# Substitutions in a nanobody designed against a YoeB family toxin

The target was a YoeB family toxin from a type II toxin-antitoxin system of Lactiplantibacillus.

Target sequence: MIFESLDEIEKLPVKYQVIPYKKVVTKDLPKLDRLNLRSDFDEIVEILRRKPQAHLRHNEKLSGYTSQGQRSMRINQKHRVVFSIGKTEVFIWSAWGHYTKR

Starting nanobody (VHH), numbered sequentially: QVQLVESGGGLVQAGGSLRLSCAASGSGFRFINMGWYRQAPGKQRELVAAITSNGRIKYADSVKGRFTLSRDNAKNTVYLQMNSLKPEDTAVYYCNVKFFGDYWGQGTQVTVSS

In silico complex, binder last:
Amino acid sequence: MIFESLDEIEKLPVKYQVIPYKKVVTKDLPKLDRLNLRSDFDEIVEILRRKPQAHLRHNEKLSGYTSQGQRSMRINQKHRVVFSIGKTEVFIWSAWGHYTKR
Amino acid sequence: QVQLVESGGGLVQAGGSLRLSCAASGSGFRFINMGWYRQAPGKQRELVAAITSNGRIKYADSVKGRFTLSRDNAKNTVYLQMNSLKPEDTAVYYCNVKFFGDYWGQGTQVTVSS
Repeated sequence: MIFESLDEIEKLPVKYQVIPYKKVVTKDLPKLDRLNLRSDFDEIVEILRRKPQAHLRHNEKLSGYTSQGQRSMRINQKHRVVFSIGKTEVFIWSAWGHYTKR
Repeated sequence: QVQLVESGGGLVQAGGSLRLSCAASGSGFRFINMGWYRQAPGKQRELVAAITSNGRIKYADSVKGRFTLSRDNAKNTVYLQMNSLKPEDTAVYYCNVKFFGDYWGQGTQVTVSS
């Protein structure tokens, strides 16, 4: 049985440069700080730097023609990190919000 | 851009104590993953202690019970109180901040003589 955990991921070499969209740094992070969710976000960044395909934090492919191969990992029930995986980069597009199906 | 200023290293007798400090400055964002690594000659850099935003601290097994990491969030500064020092603790100690990548200080020498 292969077990994926944060401890095992943190032993992997860093392989990706994580690049946040401007609003993530200027708008989303301050809001996460106010909610004491920054540590959850930081854990996601450490996963993305090493193994962005890891089966942690409900890592799932986003659907829809505008997603263009984007994925998400959960910060909590309300908020997610939306990202895409390049050859040597991981781009973070959002770290705030979530759409529920209606 | 993150800048790191380390201080507190030096020469101490075995059994003695030192207190390292590392102040982070830059963009004005709060830095929440801060810590200390060390590298002895001929060895790879290893984690000593690190602290997260929720106050959780991870220590290397070799330093548990002897070293204490603390943080002053108002100053973006971490402190490493090193007690009961051993010759095996001799190394260059590096401050680390994680913010979409790793930032490293220049290092401070700690030498423990027997």

All structures, and all verdicts on whether a substitution helped, harmed or preserved binding, were computed rather than measured.

## 1. Variant N33H/F100M

N33H/F100M was predicted to bind far worse than the parent sequence, at this point the starting nanobody. In CDR1, N33 had only grazed target D42, whereas F100 in CDR3 had rested against a hydrophobic patch of target V18, P20, V25, L29, F41, V45 and I92. The variant could not be placed reliably, leaving its contacts and each substitution's share of the loss unknown.

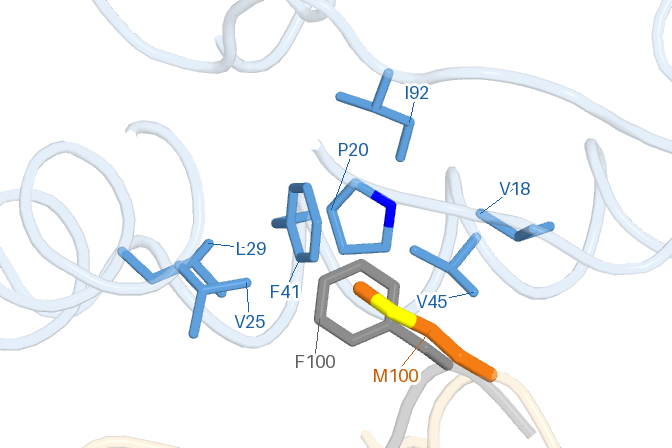
F100M beside target V18, P20, V25, L29, F41, V45 and I92, with the old side chain gray, the new one orange and target residues blue. Dashes in these pictures mark polar contacts in a single prediction; a bond that most other predictions lack is treated as absent in the text.

## 2. Variant F100M/G101N

F100M/G101N underperformed in silico. It removed the aromatic ring from the patch and added a polar side chain at the neighboring CDR3 position, where glycine had brushed target R49. No dependable binding geometry emerged to separate the two effects.

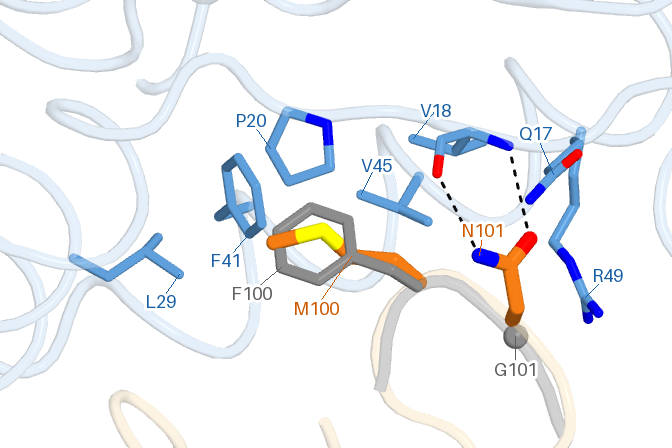
F100M/G101N with target Q17, V18, P20, L29, F41, V45 and R49.

## 3. Variant N33H

On its own, N33H was predicted to weaken binding. A bulkier imidazole replaced the amide near target D42, and the orientation of the nanobody became uncertain. The marginal original contact did not explain the loss.

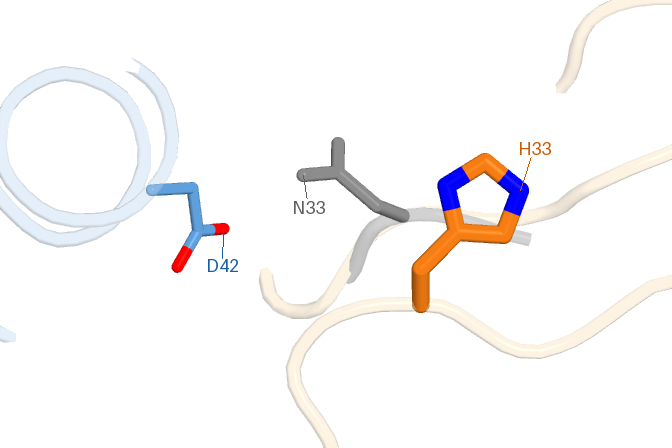
N33H near target D42.

## 4. Variant F100M

F100M alone was predicted to destabilize the complex, and its placement was unresolved. Methionine is hydrophobic but narrow and flexible, so it probably covered the target surface around V18, F41 and V45 less well than a flat, rigid ring.

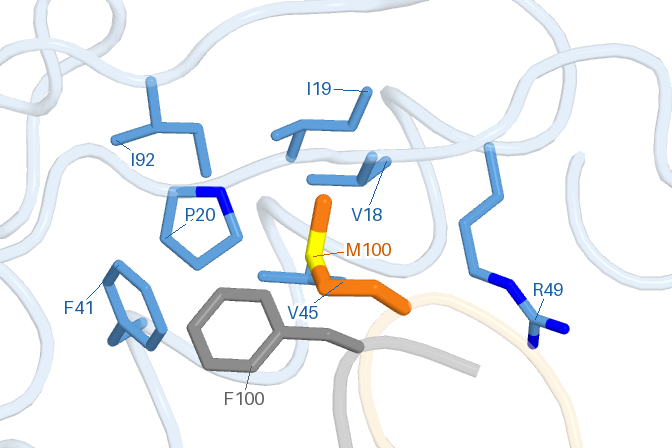
F100M laid onto the parent's pose, with target V18, P20, F41, V45 and I92.

## 5. Variant G28F

Binding was predicted to weaken with G28F. This CDR1 glycine had made no lasting contact with the target, and the variant had no well-defined binding mode. A large side chain may have restricted the loop's conformation, but the contacts offered no explanation.

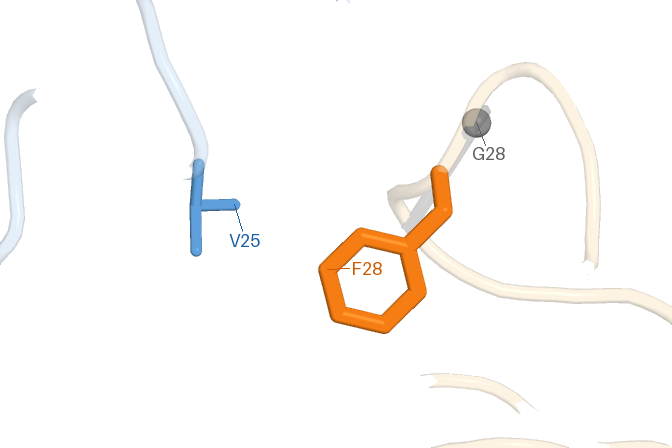
G28F laid onto the parent's pose, with target V25.

## 6. Variant N33D

N33D was predicted to bind worse, with no trustworthy model of the complex. It put a negative charge where asparagine had skimmed target D42. Repulsion was plausible, although it would not account for the earlier loss with histidine.

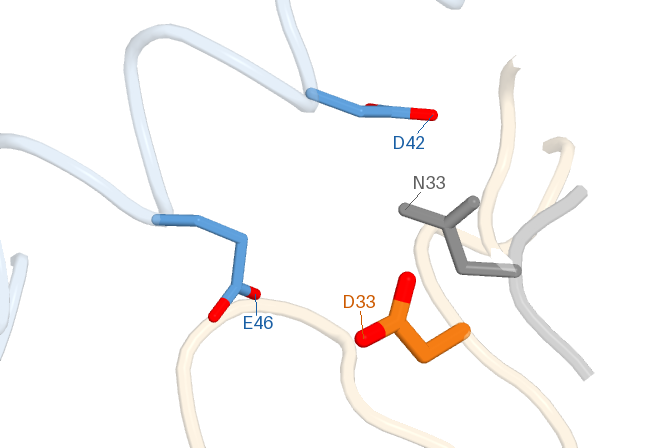
N33D near target D42 and E46.

## 7. Variant F99M

F99M also underperformed in silico. F99 in CDR3 had touched target L29 and R38 only lightly, yet the variant could not be positioned with certainty. The ring may have helped to shape the loop that presented F100.

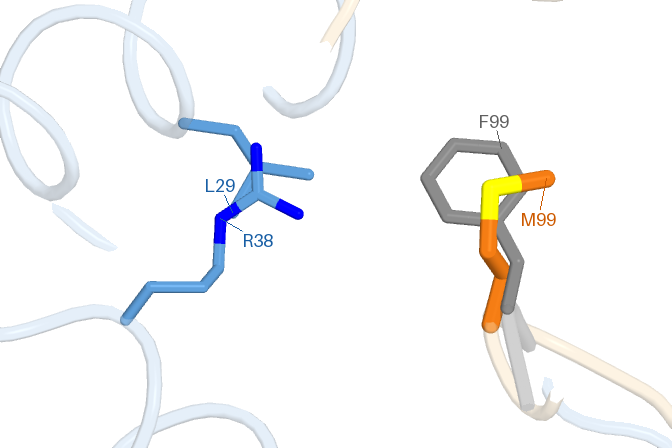
F99M with target L29 and R38.

## 8. Variant N33H/G101N

N33H/G101N was predicted to strengthen binding and became the parent sequence. Nanobody H33 made no persistent target contact, while N101 formed a hydrogen bond to the backbone of target V18, in place of glycine's slight contact with R49. An asparagine amide suits the exposed backbone of a strand. Because N33H alone had been unfavorable, this bond was a plausible source of the gain, but G101N was never tested alone and the pair may have acted together.

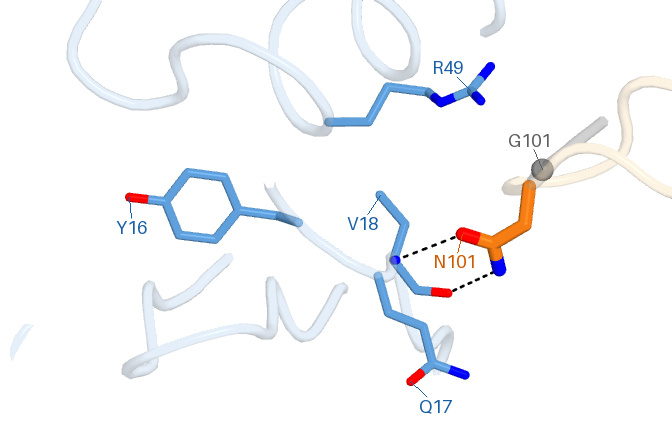
G101N with target Y16, Q17, V18 and R49.

## 9. Variant G28F/F100M

G28F/F100M was predicted to bind far worse than the new parent sequence. It altered the noncontacting CDR1 glycine and took the ring off the hydrophobic patch, leaving no credible binding geometry. Each substitution had already been unfavorable in the starting nanobody.

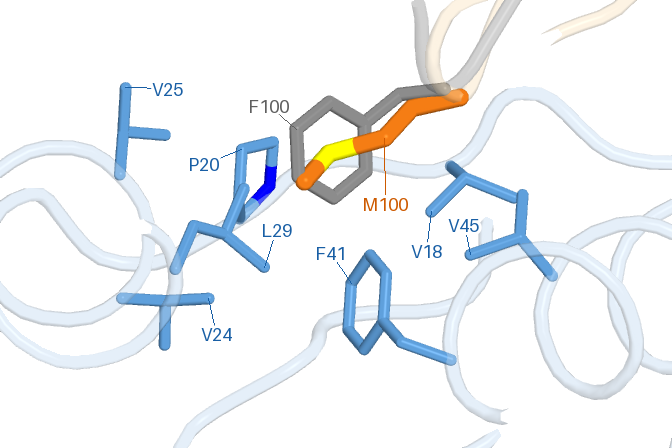
F100M with target V18, P20, V24, V25, L29, F41 and V45.

## 10. Variant F100M

In the N33H/G101N background, F100M was predicted to destabilize the complex severely, and the nanobody again lacked a clear position. Having asparagine next door evidently did not compensate for losing the ring's broad contact with the target.

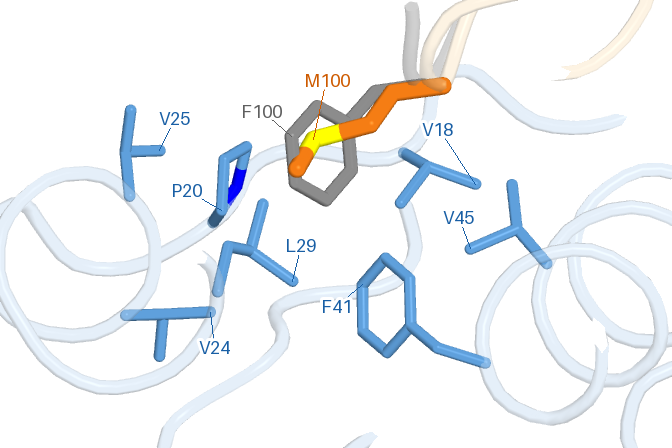
F100M among target V18, P20, V24, V25, L29, F41 and V45.

## 11. Variant F31Y/D102F

A large predicted loss of binding followed F31Y/D102F. F31 in CDR1 had lain against target D33, and D102 in CDR3 had formed a salt bridge with target R49. Tyrosine added only a hydroxyl, whereas phenylalanine removed the charge needed for that bridge. The latter seemed the likelier cause, but neither was isolated and the new contacts were indeterminate.

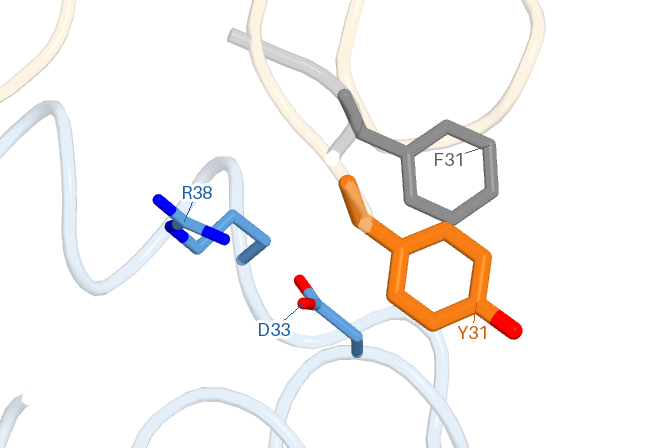
F31Y near target D33 and R38.

## 12. Variant K98W/F100I

K98W/F100I underperformed by a wide margin in silico and gave no reliable arrangement. K98 in CDR3 had sat near the similarly positive target R49, so tryptophan removed a possible repulsion while adding considerable bulk. Isoleucine, shorter and branched, may have matched the hydrophobic patch poorly. The two effects could not be separated.

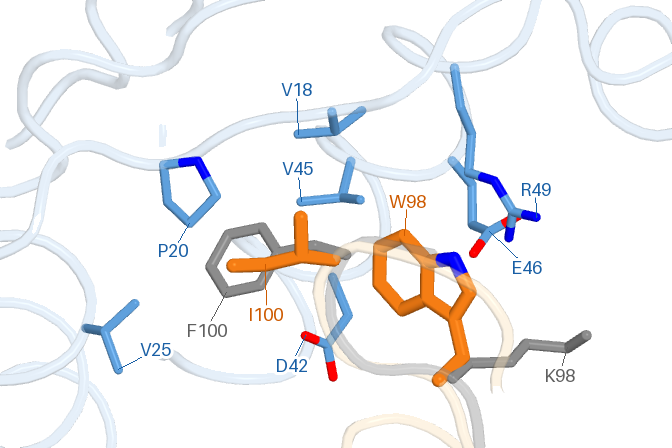
K98W/F100I laid onto the parent's pose, with target V18, P20, V25, D42, V45, E46 and R49.

## 13. Variant N101G/D102T

N101G/D102T was predicted to weaken binding greatly. It removed both the amide that had bonded to the backbone of target V18 and the carboxylate paired with target R49. The complex became ill-defined, consistent with a need for one or both of these polar links beside F100.

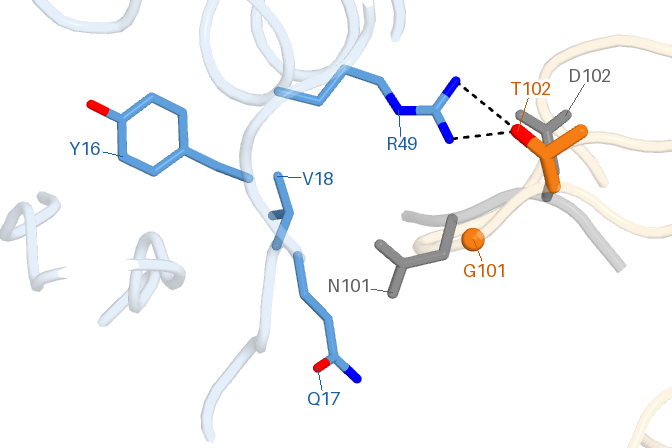
N101G/D102T with target Y16, Q17, V18 and R49.

## 14. Variant I32Y

I32Y strongly outperformed the parent sequence in silico and replaced it, retaining N33H/G101N. I32 in CDR1 had grazed target R38, and Y32 made no sustained target contact, but the surrounding interactions changed. Nanobody F31 left target D33 for L29 and P30, which are better nonpolar partners for a ring. A backbone hydrogen bond to target R38 passed from nanobody R30 to F31, and S53 in CDR2 lost its hydrogen bond to target D42. The tyrosine therefore appeared to act indirectly, perhaps by reseating CDR1.

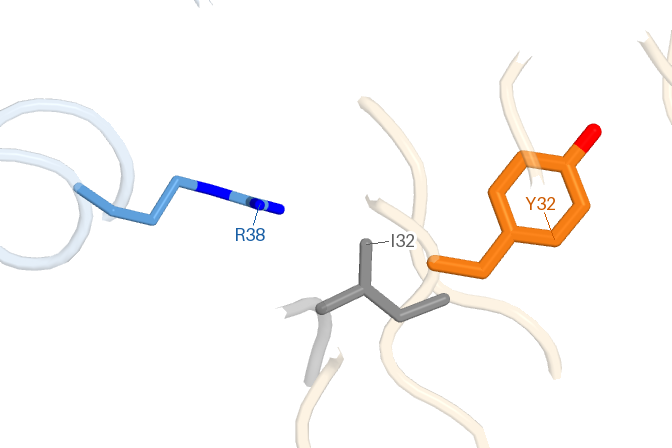
I32Y near target R38.

## 15. Variant K98I/F99L

K98I/F99L was predicted to bind much worse. In the current parent sequence, K98 formed a salt bridge with target E46 despite lying near R49, and F99 leaned on target V25. The nanobody shifted in the variant: I98 had no lasting contact, and L99 lay against target D42, V45, E46 and R49, a mostly charged setting for leucine. Nanobody F31 moved from L29 to V25 and T26, and Y32 reached V25, while F100 lost V25 and I92. These new contacts apparently did not offset the lost ones.

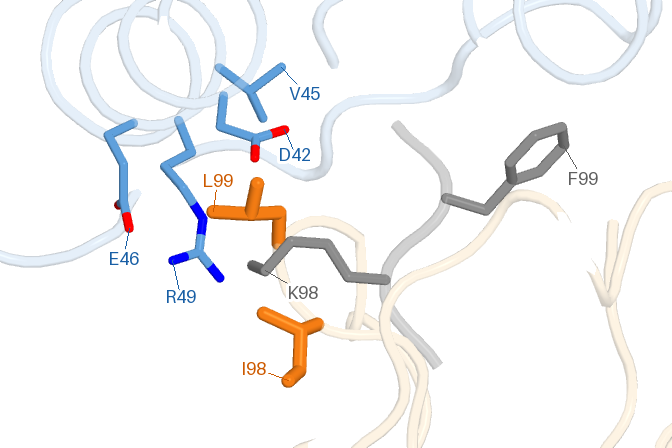
K98I/F99L, with the old binder laid onto the new pose, beside target D42, V45, E46 and R49.

## 16. Variant K98S

K98S alone was predicted to destabilize the complex substantially, and no firm binding mode remained. Serine is short and uncharged and could not reproduce the salt bridge to target E46. That attraction presumably outweighed any repulsion from R49.

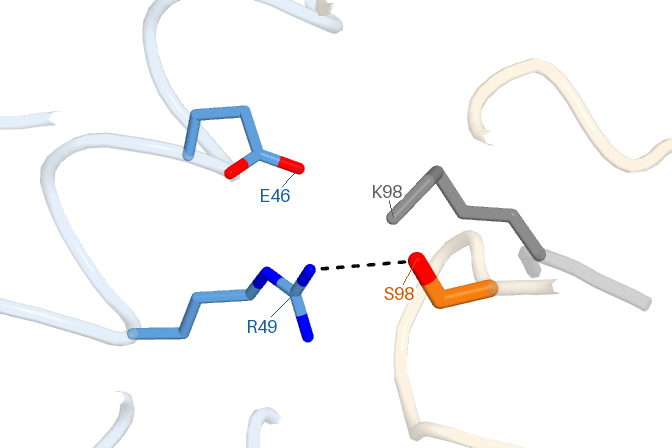
K98S with target E46 and R49.

## 17. Variant H33S

H33S was predicted to bind far worse. In the I32Y background, nanobody H33 hydrogen-bonded to target R38 and D42, whereas serine held no stable contact. Nanobody F31 lost target L29 and P30, and S53 switched its hydrogen bond from R38 to D42, although F100 regained L29. Histidine can both donate and accept hydrogen bonds, and serine was probably too short to span the same partners.

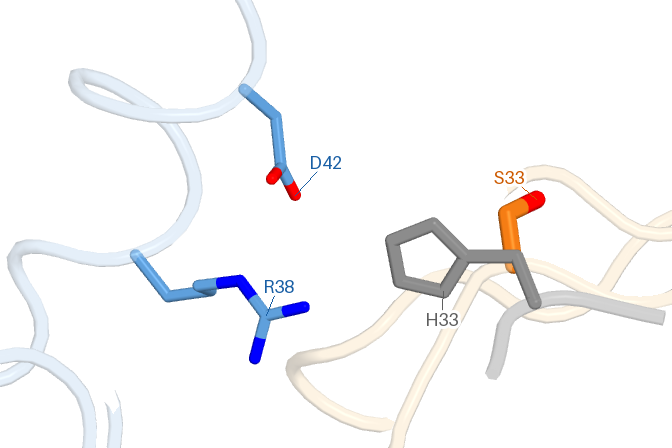
H33S with target R38 and D42.

## Final design and preferences of the target

The best design was variant 14, carrying I32Y/N33H/G101N. It was predicted to bind far better than the starting nanobody, with a confidently modelled interface.

Final sequence: QVQLVESGGGLVQAGGSLRLSCAASGSGFRFYHMGWYRQAPGKQRELVAAITSNGRIKYADSVKGRFTLSRDNAKNTVYLQMNSLKPEDTAVYYCNVKFFNDYWGQGTQVTVSS

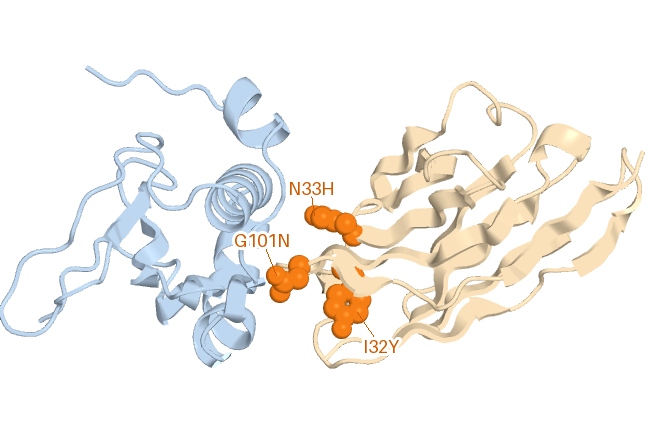
The whole final complex, with the target pale blue, the nanobody pale orange and side chains that differ from the start as orange spheres.

The predictions favored an aromatic ring at nanobody position 100, covering target V18, P20, V25, F41, V45 and I92, with F99 beside it on V25. Around this core, they favored lysine at 98 for target E46, asparagine at 101 for Q17 and the V18 backbone, and aspartate at 102 for R49. Positions 101 and 102 were changed only in combinations, so their individual importance was less certain.

In CDR1, the preferred arrangement had F31 against target L29 and P30, tyrosine at 32 in an apparently supporting role, and H33 bridging target R38 and D42. S53 in CDR2 also bonded to R38. The value of histidine depended on context, since it had been unfavorable alone in the starting nanobody.

The predictions argued against aliphatic replacements for F99 or F100, removal of the charges at 98 or 102, phenylalanine at 28, and aspartate or serine at 33.